User: The target is a Uma2 family endonuclease from Pseudonocardiaceae, and the binder is a nanobody.

Target sequence: MTTARRLDGYTLDDWESLEPAEGHRVELVDGRFVVNAAPSVRRRRVADRLCRLLDDAVAPEGMEALTAVGVRIREGLAYIPDVVVATERVETTSVDVDTVALVAEVVSPSTKKTDRLEKPAAFAAAGVPACGTIVEQFFDEEYSRLRSGEGQAAGVRQVVSGVGRS

Starting nanobody: EVQLVESGGGLVQAGGSLRLSCVASGIKISEGNFAWYRQPPGNERDWVATIIGDYKLSADSVKGRFTVSRDNAKNTLYLQMNSLEPEDTATYYCWDDYNQIWGQGTLVTVSS

A model of the two together, with the target as the first chain:
């Protein structure tokens, strides 16, 4: 008989073992599962568009941008950021934080400042070089400009960095 | 007032099956993080299975034999237990992680 003490906290192995594995939106925060509401259509659209811009910018460097990939940060802690830039091709639904070059979180204008800072801070503390938030309202204005300026990878990275610097 | 009430326990022979129920009131089963635990005689409570939204997780000792599920229309959490062994003998409790509330428990006895 296996003695399991999940009242003290779930592990990364527990989080990885959730069934069905594909596409879950459950995060692990200090050993507790956090069930997130499905993202709004606007949030999904911003994440998708940002992901395409980032992927175009980083693909020449052998990297890949993806939406909704889980990131294992440390024991008891795993997030699913809206956009992840991985340093190599991703073949799984989650990755180690060591293979992540950038994370971006899409937030609404009403999201509290502390909520906008906590996830980027966790990723930055884990060594992710670029972490930030994108306010969905401002992204719509910048998206048209970035699209018309094709190949402006620096502009995309600036939008992410300028919003989420902490 | 939040309450969880387990039922469906009883005496069963090894190799048999039982389905436990946990009826919730004061909360919606669809909106939570729920689990089954069991307390073997003279031992500590052990985690058995967790259901979160549409996702589930089971302890290695019961994987493949026990299945957690729910019926949102009946506001009920289930534990289907198959291929029961004497070491599965325990009082089974459902747990609401958000409200930190236990049910009263239902006894399962598996005879050899």
């Amino acid at each position: 008989m296996t003695t399991a003490r999940r009242l003290d906290g779930y592990t990364l192995d527990d989080w990885e073992s959730l069934e069905p594995a594909e596409g879950h939106r459950v995060e692990l925060v200090d050993g507790r599962f956090v069930v997130n509401a499905a993202p709004s259509v606007r949030r999904r659209r911003v994440a998708d568009r940002l992901c395409r811009l980032l992927d175009d910018a980083v693909a020449p460097e052998g990297m890949e941008a993806l939406t909704a990939v889980g990131v294992r940060i440390r024991e008891g802690l795993a997030y699913i950021p809206d956009v992840v830039v991985a340093t190599e091709r991703v073949e799984t639904t989650s990755v180690d934080v060591d293979t992540v070059a950038l994370v971006a979180e899409v937030v609404s204008p009403s999201t509290k400042k502390t909520d906008r800072l906590e996830k980027p801070a966790a990723f930055a503390a884990a060594g992710v070089p670029a972490c930030g938030t994108i306010v969905e309202q401002f992204f719509d204005e910048e998206y048209s400009r970035l699209r018309s300026g094709e190949g402006q990878a620096a502009g995309v990275r600036q939008v992410v960095s300028g919003v989420g610097r902490s | 007032e939040v309450q969880l009430v387990e039922s469906g326990g009883g005496l069963v022979q090894a190799g048999g099956s039982l389905r436990l129920s946990c009826v919730a009131s004061g909360i919606k089963i669809s909106e939570g993080n729920f689990a089954w635990y069991r307390q073997p005689p003279g031992n500590e409570r052990d985690w058995v299975a967790t259901i979160i939204g549409d996702y589930k997780l089971s302890a290695d000792s019961v994987k493949g034999r026990f299945t957690v599920s729910r019926d949102n229309a009946k506001n009920t959490l289930y534990l289907q237990m198959n291929s029961l062994e004497p070491e599965d003998t325990a009082t089974y409790y459902c747990w609401d992680d958000y409200n930190q509330i236990w049910g009263q428990g239902t006894l399962v006895t598996v005879s050899s």

Where do they meet?

Reply: The target's site includes Arg6, Leu7 and Tyr10 in a loop, a helix bearing Asp14 and Ser17, the loop from Leu18 to Arg25, and hydrophobic strand residues Val26, Phe33 and Val35. The nanobody's CDR2 loop makes most contacts, while framework aromatics cover target Arg6 and Leu7. All structures and binding changes here are predictions, not measurements. Each candidate mutates the parent, the best nanobody so far.

User: Is Ile52→Phe + Lys56→Glu better, worse or a tie?

Reply: Ile52 rests on target Phe33 and Val35, and Lys56 shares a backbone hydrogen bond with target Glu19. Predicted binding is far worse. No reliable pose emerges, so neither mutation can be singled out.

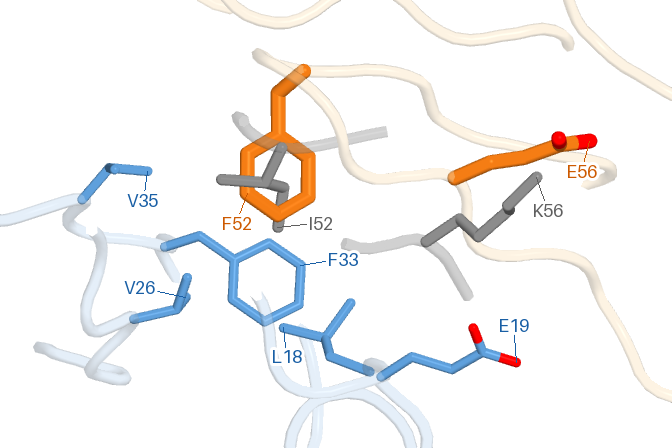
Ile52→Phe + Lys56→Glu near target Glu19, Phe33 and Val35, with old side chains gray, new ones orange and target residues blue. Each close-up shows one of several predicted models, with close polar atoms joined by dashes; some don't hold up in repeat predictions, and the text doesn't count them.

User: Any binding benefit from Ile52→Leu + Leu57→Tyr?

Reply: Ile52 covers the strands, while Leu57 nestles among target Tyr10, Asp14, Ser17, Leu18 and Phe33. The pair is a large predicted liability. The complex is uncertain, but tyrosine may be too bulky for that space.

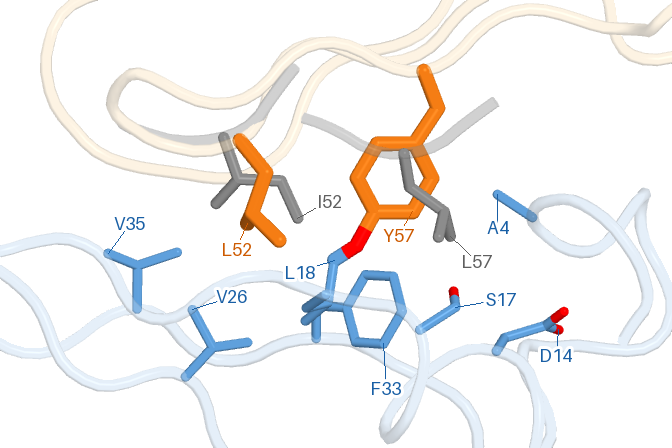
Ile52→Leu + Leu57→Tyr near target Asp14, Leu18 and Phe33.

User: Where does Asn33→Trp + Lys56→Val land relative to the parent?

Reply: Binder Asn33 grazes target Phe33, and Lys56 pairs with target Glu19's backbone. The candidate is predicted far below the parent, without a dependable pose. Tryptophan could crowd the interface, or valine could distort the backbone pairing.

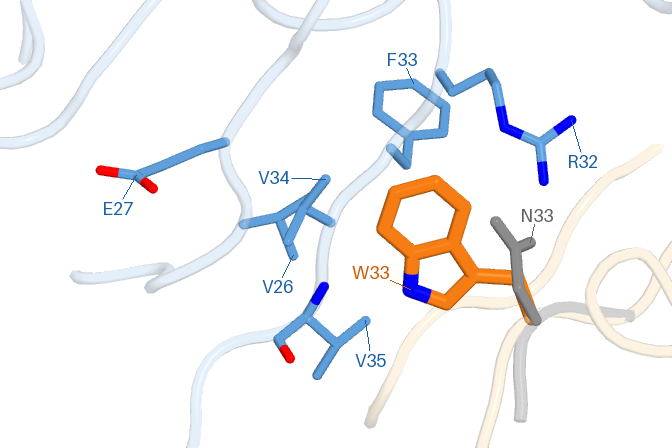
Asn33→Trp overlaid on the parent's pose, near target Arg32, Phe33 and Val35.

User: Is Ile52→Leu + Tyr55→Ile an upgrade?

Reply: Ile52 meets the strands. Tyr55 lies against target Leu18, Glu19, Pro20, His24 and Val26, and hydrogen-bonds to Gly23's backbone. This is a steep predicted downgrade, with no convincing pose. Losing the ring's broad contact may contribute.

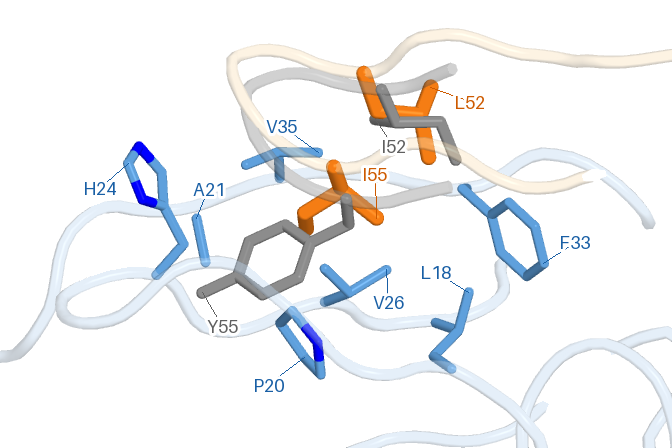
Ile52→Leu + Tyr55→Ile near target Pro20, His24 and Phe33.

User: Can Asp54→Asn + Asp97→Gly be regarded as beneficial?

Reply: Asp54 skims target Glu19 and Pro20, and Asp97 in CDR3 forms a salt bridge with target Arg32. The pair is computed to be detrimental. Asn54 stays peripheral, Gly97 only brushes target Leu7, and binder Tyr55 loses contact with target Glu19. Removing the Asp97 side chain is a plausible cause.

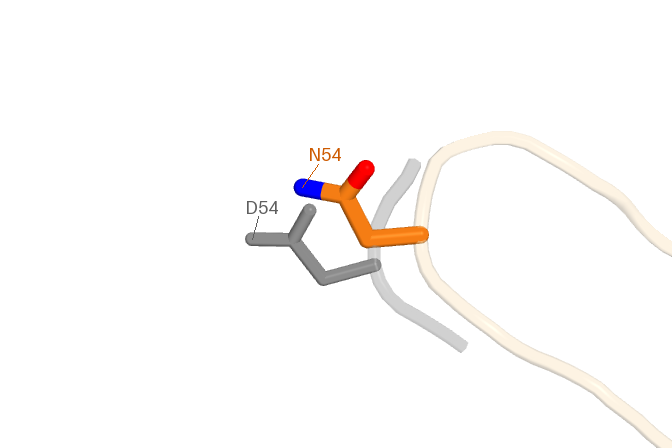
Asp54→Asn, with no target residue close enough to draw.

User: Does Asn33→Ser + Asp54→Glu retain, exceed or fall short of the parent's binding?

Reply: Asn33 in CDR1 hardly reaches target Phe33, and Asp54 is equally marginal at target Glu19 and Pro20. The candidate exceeds the parent in predicted binding and replaces it. Both new residues make only faint contact, but binder Asp97 trades its salt bridge for packing and a hydrogen bond with target Tyr10, which binder Leu57 leaves. The smaller serine may permit this rearrangement, though neither mutation is tested alone.

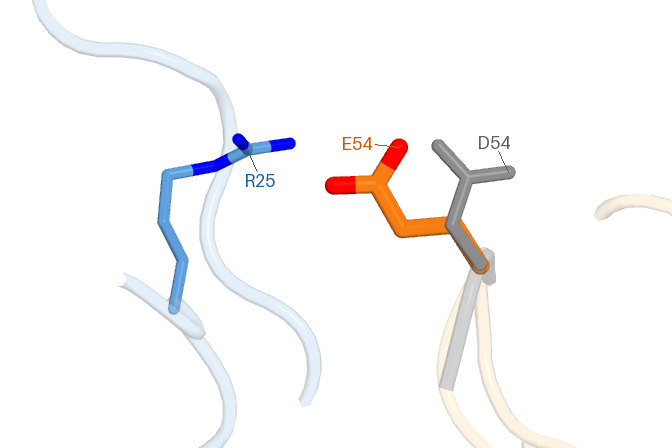
Asp54→Glu near target Arg25.

User: How would you tag Ile52→Val + Leu57→Gln: better, worse or tie?

Reply: Ile52 now touches target Val26, Phe33 and Val35, and Leu57 meets target Asp14, Ser17, Leu18 and Phe33. The prediction is far worse, with no trustworthy pose. Polar glutamine may suit the hydrophobic neighbors poorly.

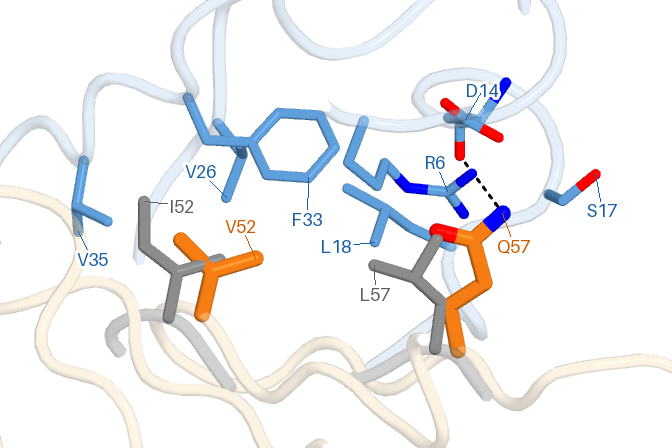
Ile52→Val + Leu57→Gln near target Ser17, Leu18 and Phe33.

User: Does Ile52→Val + Lys56→Met bring any benefit?

Reply: Ile52 covers the same strand patch, and Lys56 bonds to target Glu19's backbone. Neither benefit nor harm is predicted, so the parent stays. Val52 keeps target Phe33 and Val35 but loses Val26, and binder Tyr55 loses a hydrogen bond to target Arg25. Met56 preserves the backbone bond, which needs no lysine side chain. Valine's tolerance here suggests that glutamine hurts the previous candidate.

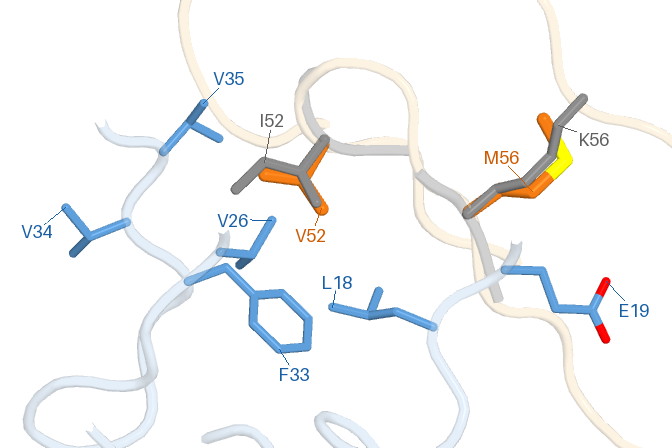
Ile52→Val + Lys56→Met near target Glu19, Val26 and Phe33.

User: Where does Tyr55→Phe + Lys56→Val stand against the parent?

Reply: Tyr55 lines the target loop around Pro20 and hydrogen-bonds to its Arg25 backbone, while Lys56 holds target Glu19. Predicted binding is far below the parent's, and the pose is unresolved. The missing hydroxyl could matter, as could valine, which also appears in an earlier poor candidate.

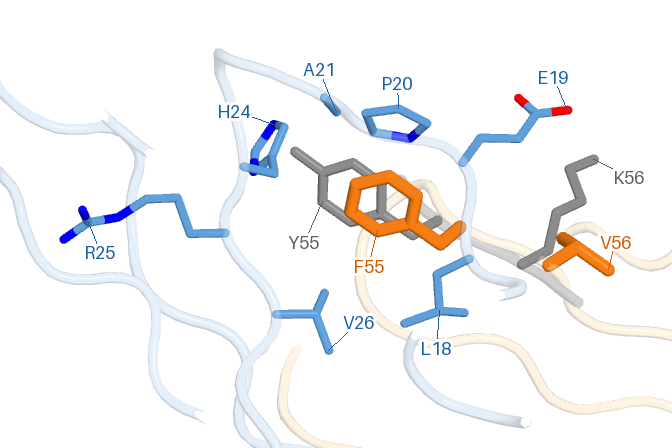
Tyr55→Phe + Lys56→Val near target Glu19, Pro20 and Arg25.

User: Would Thr50→Ile + Glu54→Phe be an upgrade?

Reply: Thr50 in CDR2 touches target Tyr10 and Phe33, hydrogen-bonding to the former, and Glu54 skims target Glu19 and Pro20. It is a large predicted downgrade. Ile50 keeps the packing without the bond, Phe54 meets target Pro20, and binder Asp97 loses target Tyr10. Isoleucine's extra bulk may disturb that region, though phenylalanine could share the blame.

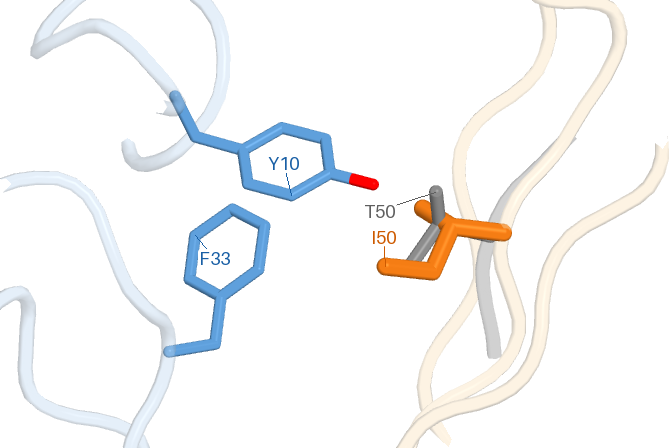
Thr50→Ile near target Tyr10 and Phe33.

User: Is Thr50→Tyr + Leu57→Ala beneficial for engaging the target?

Reply: Thr50 sits against target Tyr10 and Phe33, and Leu57 spans the target's helix, Leu18 and Phe33. The pair is predicted to be strongly detrimental. No clear pose forms, but tyrosine may overfill one space while alanine underfills the other.

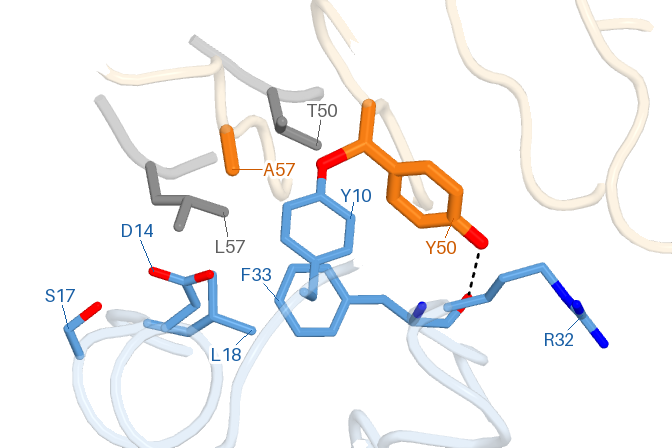
Thr50→Tyr + Leu57→Ala near target Tyr10, Asp14 and Phe33.

User: Does Ile52→His + Tyr55→Trp match, exceed or fall short of the parent?

Reply: Ile52 covers the target's strands, and Tyr55 its Pro20 loop. Modelled binding falls far short, with no settled pose. Histidine may be too polar for the strands, or tryptophan too large for the loop.

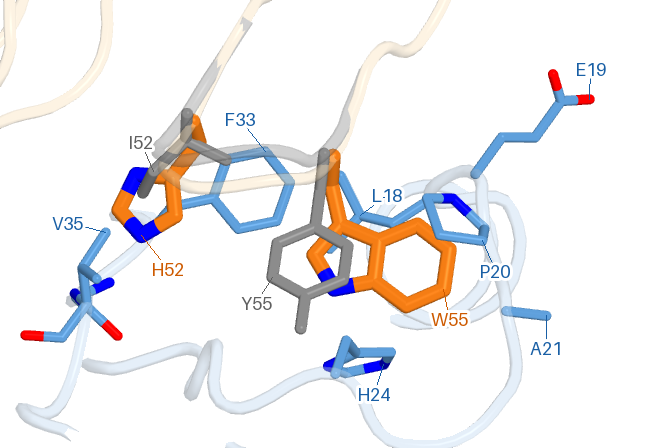
Ile52→His + Tyr55→Trp overlaid on the parent's pose, near target Pro20, His24 and Phe33.

User: Better, worse or tie for Ile52→Phe + Leu57→Val?

Reply: Ile52 contacts target Val26, Phe33 and Val35, and Leu57 contacts target Asp14, Ser17, Leu18 and Phe33. The prediction is better, making this the parent. The pose shifts, and Phe52 adds target Thr2, Ala4 and Leu18, while Val57 keeps only target Asp14 and Leu18. Binder Trp47 gains target Tyr10 and Asp14, although binder Tyr55 and Asp97 shed some contacts. Since Phe52 fares badly alongside Glu56 and Leu57, context seems to matter: the smaller valine may make room for the ring.

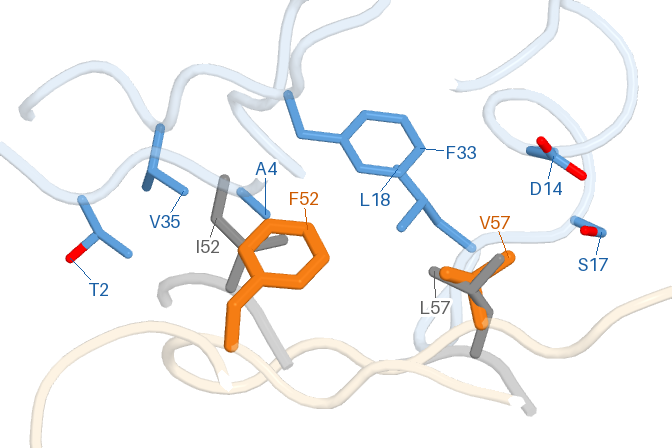
Ile52→Phe + Leu57→Val near target Thr2, Ala4, Leu18 and Phe33.

User: Any binding benefit from Thr50→Val + Gln100→Asp?

Reply: Thr50 touches and hydrogen-bonds to target Tyr10, while Gln100 in CDR3 grazes target Arg5. There is a predicted benefit, and both mutations carry forward. Val50 rests on target Tyr10 without the bond, Asp100 has no stable contact, and binder Val57 gains target Ser17 and Phe33. A nonpolar group of threonine's size may suit the target's ring, though an effect of Asp100 remains possible.

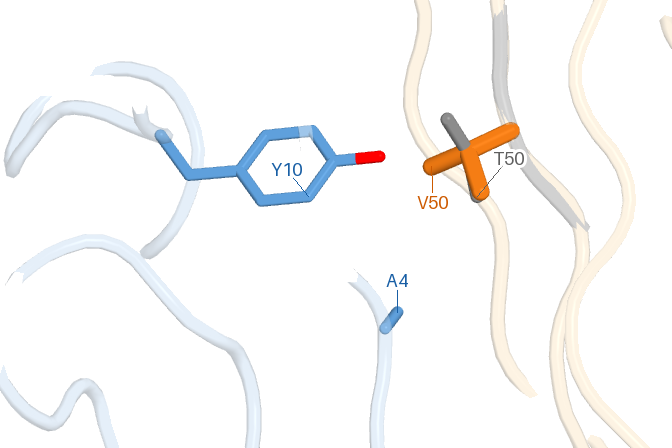
Thr50→Val near target Ala4 and Tyr10.

User: Where does Phe52→Leu + Tyr55→Trp land?

Reply: Phe52 bridges the target's N-terminus and strands, and Tyr55 contacts target Pro20, His24, Val26, Val35 and the Arg25 backbone. The candidate is predicted far below the parent, lacking a reliable pose. Leucine may lose the ring's reach, and tryptophan may not fit.

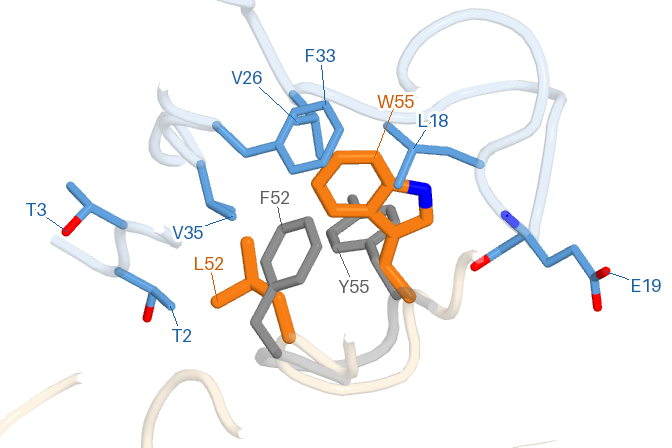
Phe52→Leu + Tyr55→Trp overlaid on the parent's pose, near target Thr2, Val26 and Val35.

User: Is Val50→Ile + Glu54→Trp an upgrade?

Reply: Val50 leans on target Tyr10, and Glu54 only skirts target Glu19 and Pro20. It is a severe predicted downgrade, with an uncertain pose. This echoes the earlier pairing of Ile50 with an aromatic at 54, and bulk at either position could be responsible.

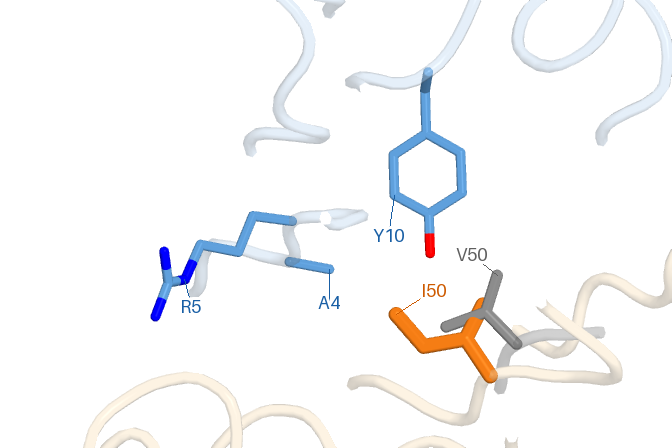
Val50→Ile near target Ala4, Arg5 and Tyr10.

User: Which design is best overall, and what does this target want?

Reply: The best carries Asn33→Ser + Thr50→Val + Ile52→Phe + Asp54→Glu + Leu57→Val + Gln100→Asp. It has a confidently modelled interface and far better predicted binding than the start.

Its sequence: EVQLVESGGGLVQAGGSLRLSCVASGIKISEGSFAWYRQPPGNERDWVAVIFGEYKVSADSVKGRFTVSRDNAKNTLYLQMNSLEPEDTATYYCWDDYNDIWGQGTLVTVSS

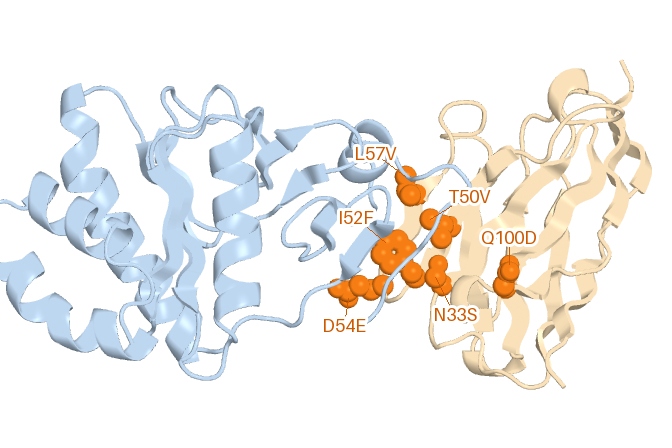
The final complex, with the target pale blue, the binder pale orange and side chains that differ from the start as orange spheres.

The predictions favor a closely fitted, largely hydrophobic CDR2. That means Phe52 across the target's strands and N-terminus, paired with compact Val57 against the helix, plus Val50 on target Tyr10 and Tyr55 offering a ring and a hydrogen bond to the Pro20 loop. Binder position 56 pairs with target Glu19 through its backbone and appears to accept lysine or methionine.

Elsewhere, the favored design has small Ser33 against target Ala4, Trp47 against target Arg6, Tyr10 and Asp14, and Asp97 in a salt bridge with target Arg5. Binder Tyr37, Trp95 and Trp102 surround target Leu7, though none is varied.

The predictions disfavor candidates that replace the binder's Tyr55 or Asp97, or carry tryptophan at 33, isoleucine or tyrosine at 50, leucine or histidine at 52, aromatics at 54, valine or glutamate at 56, or tyrosine, glutamine or alanine at 57. Because every mutation comes paired, these preferences are firmest for the combinations tried.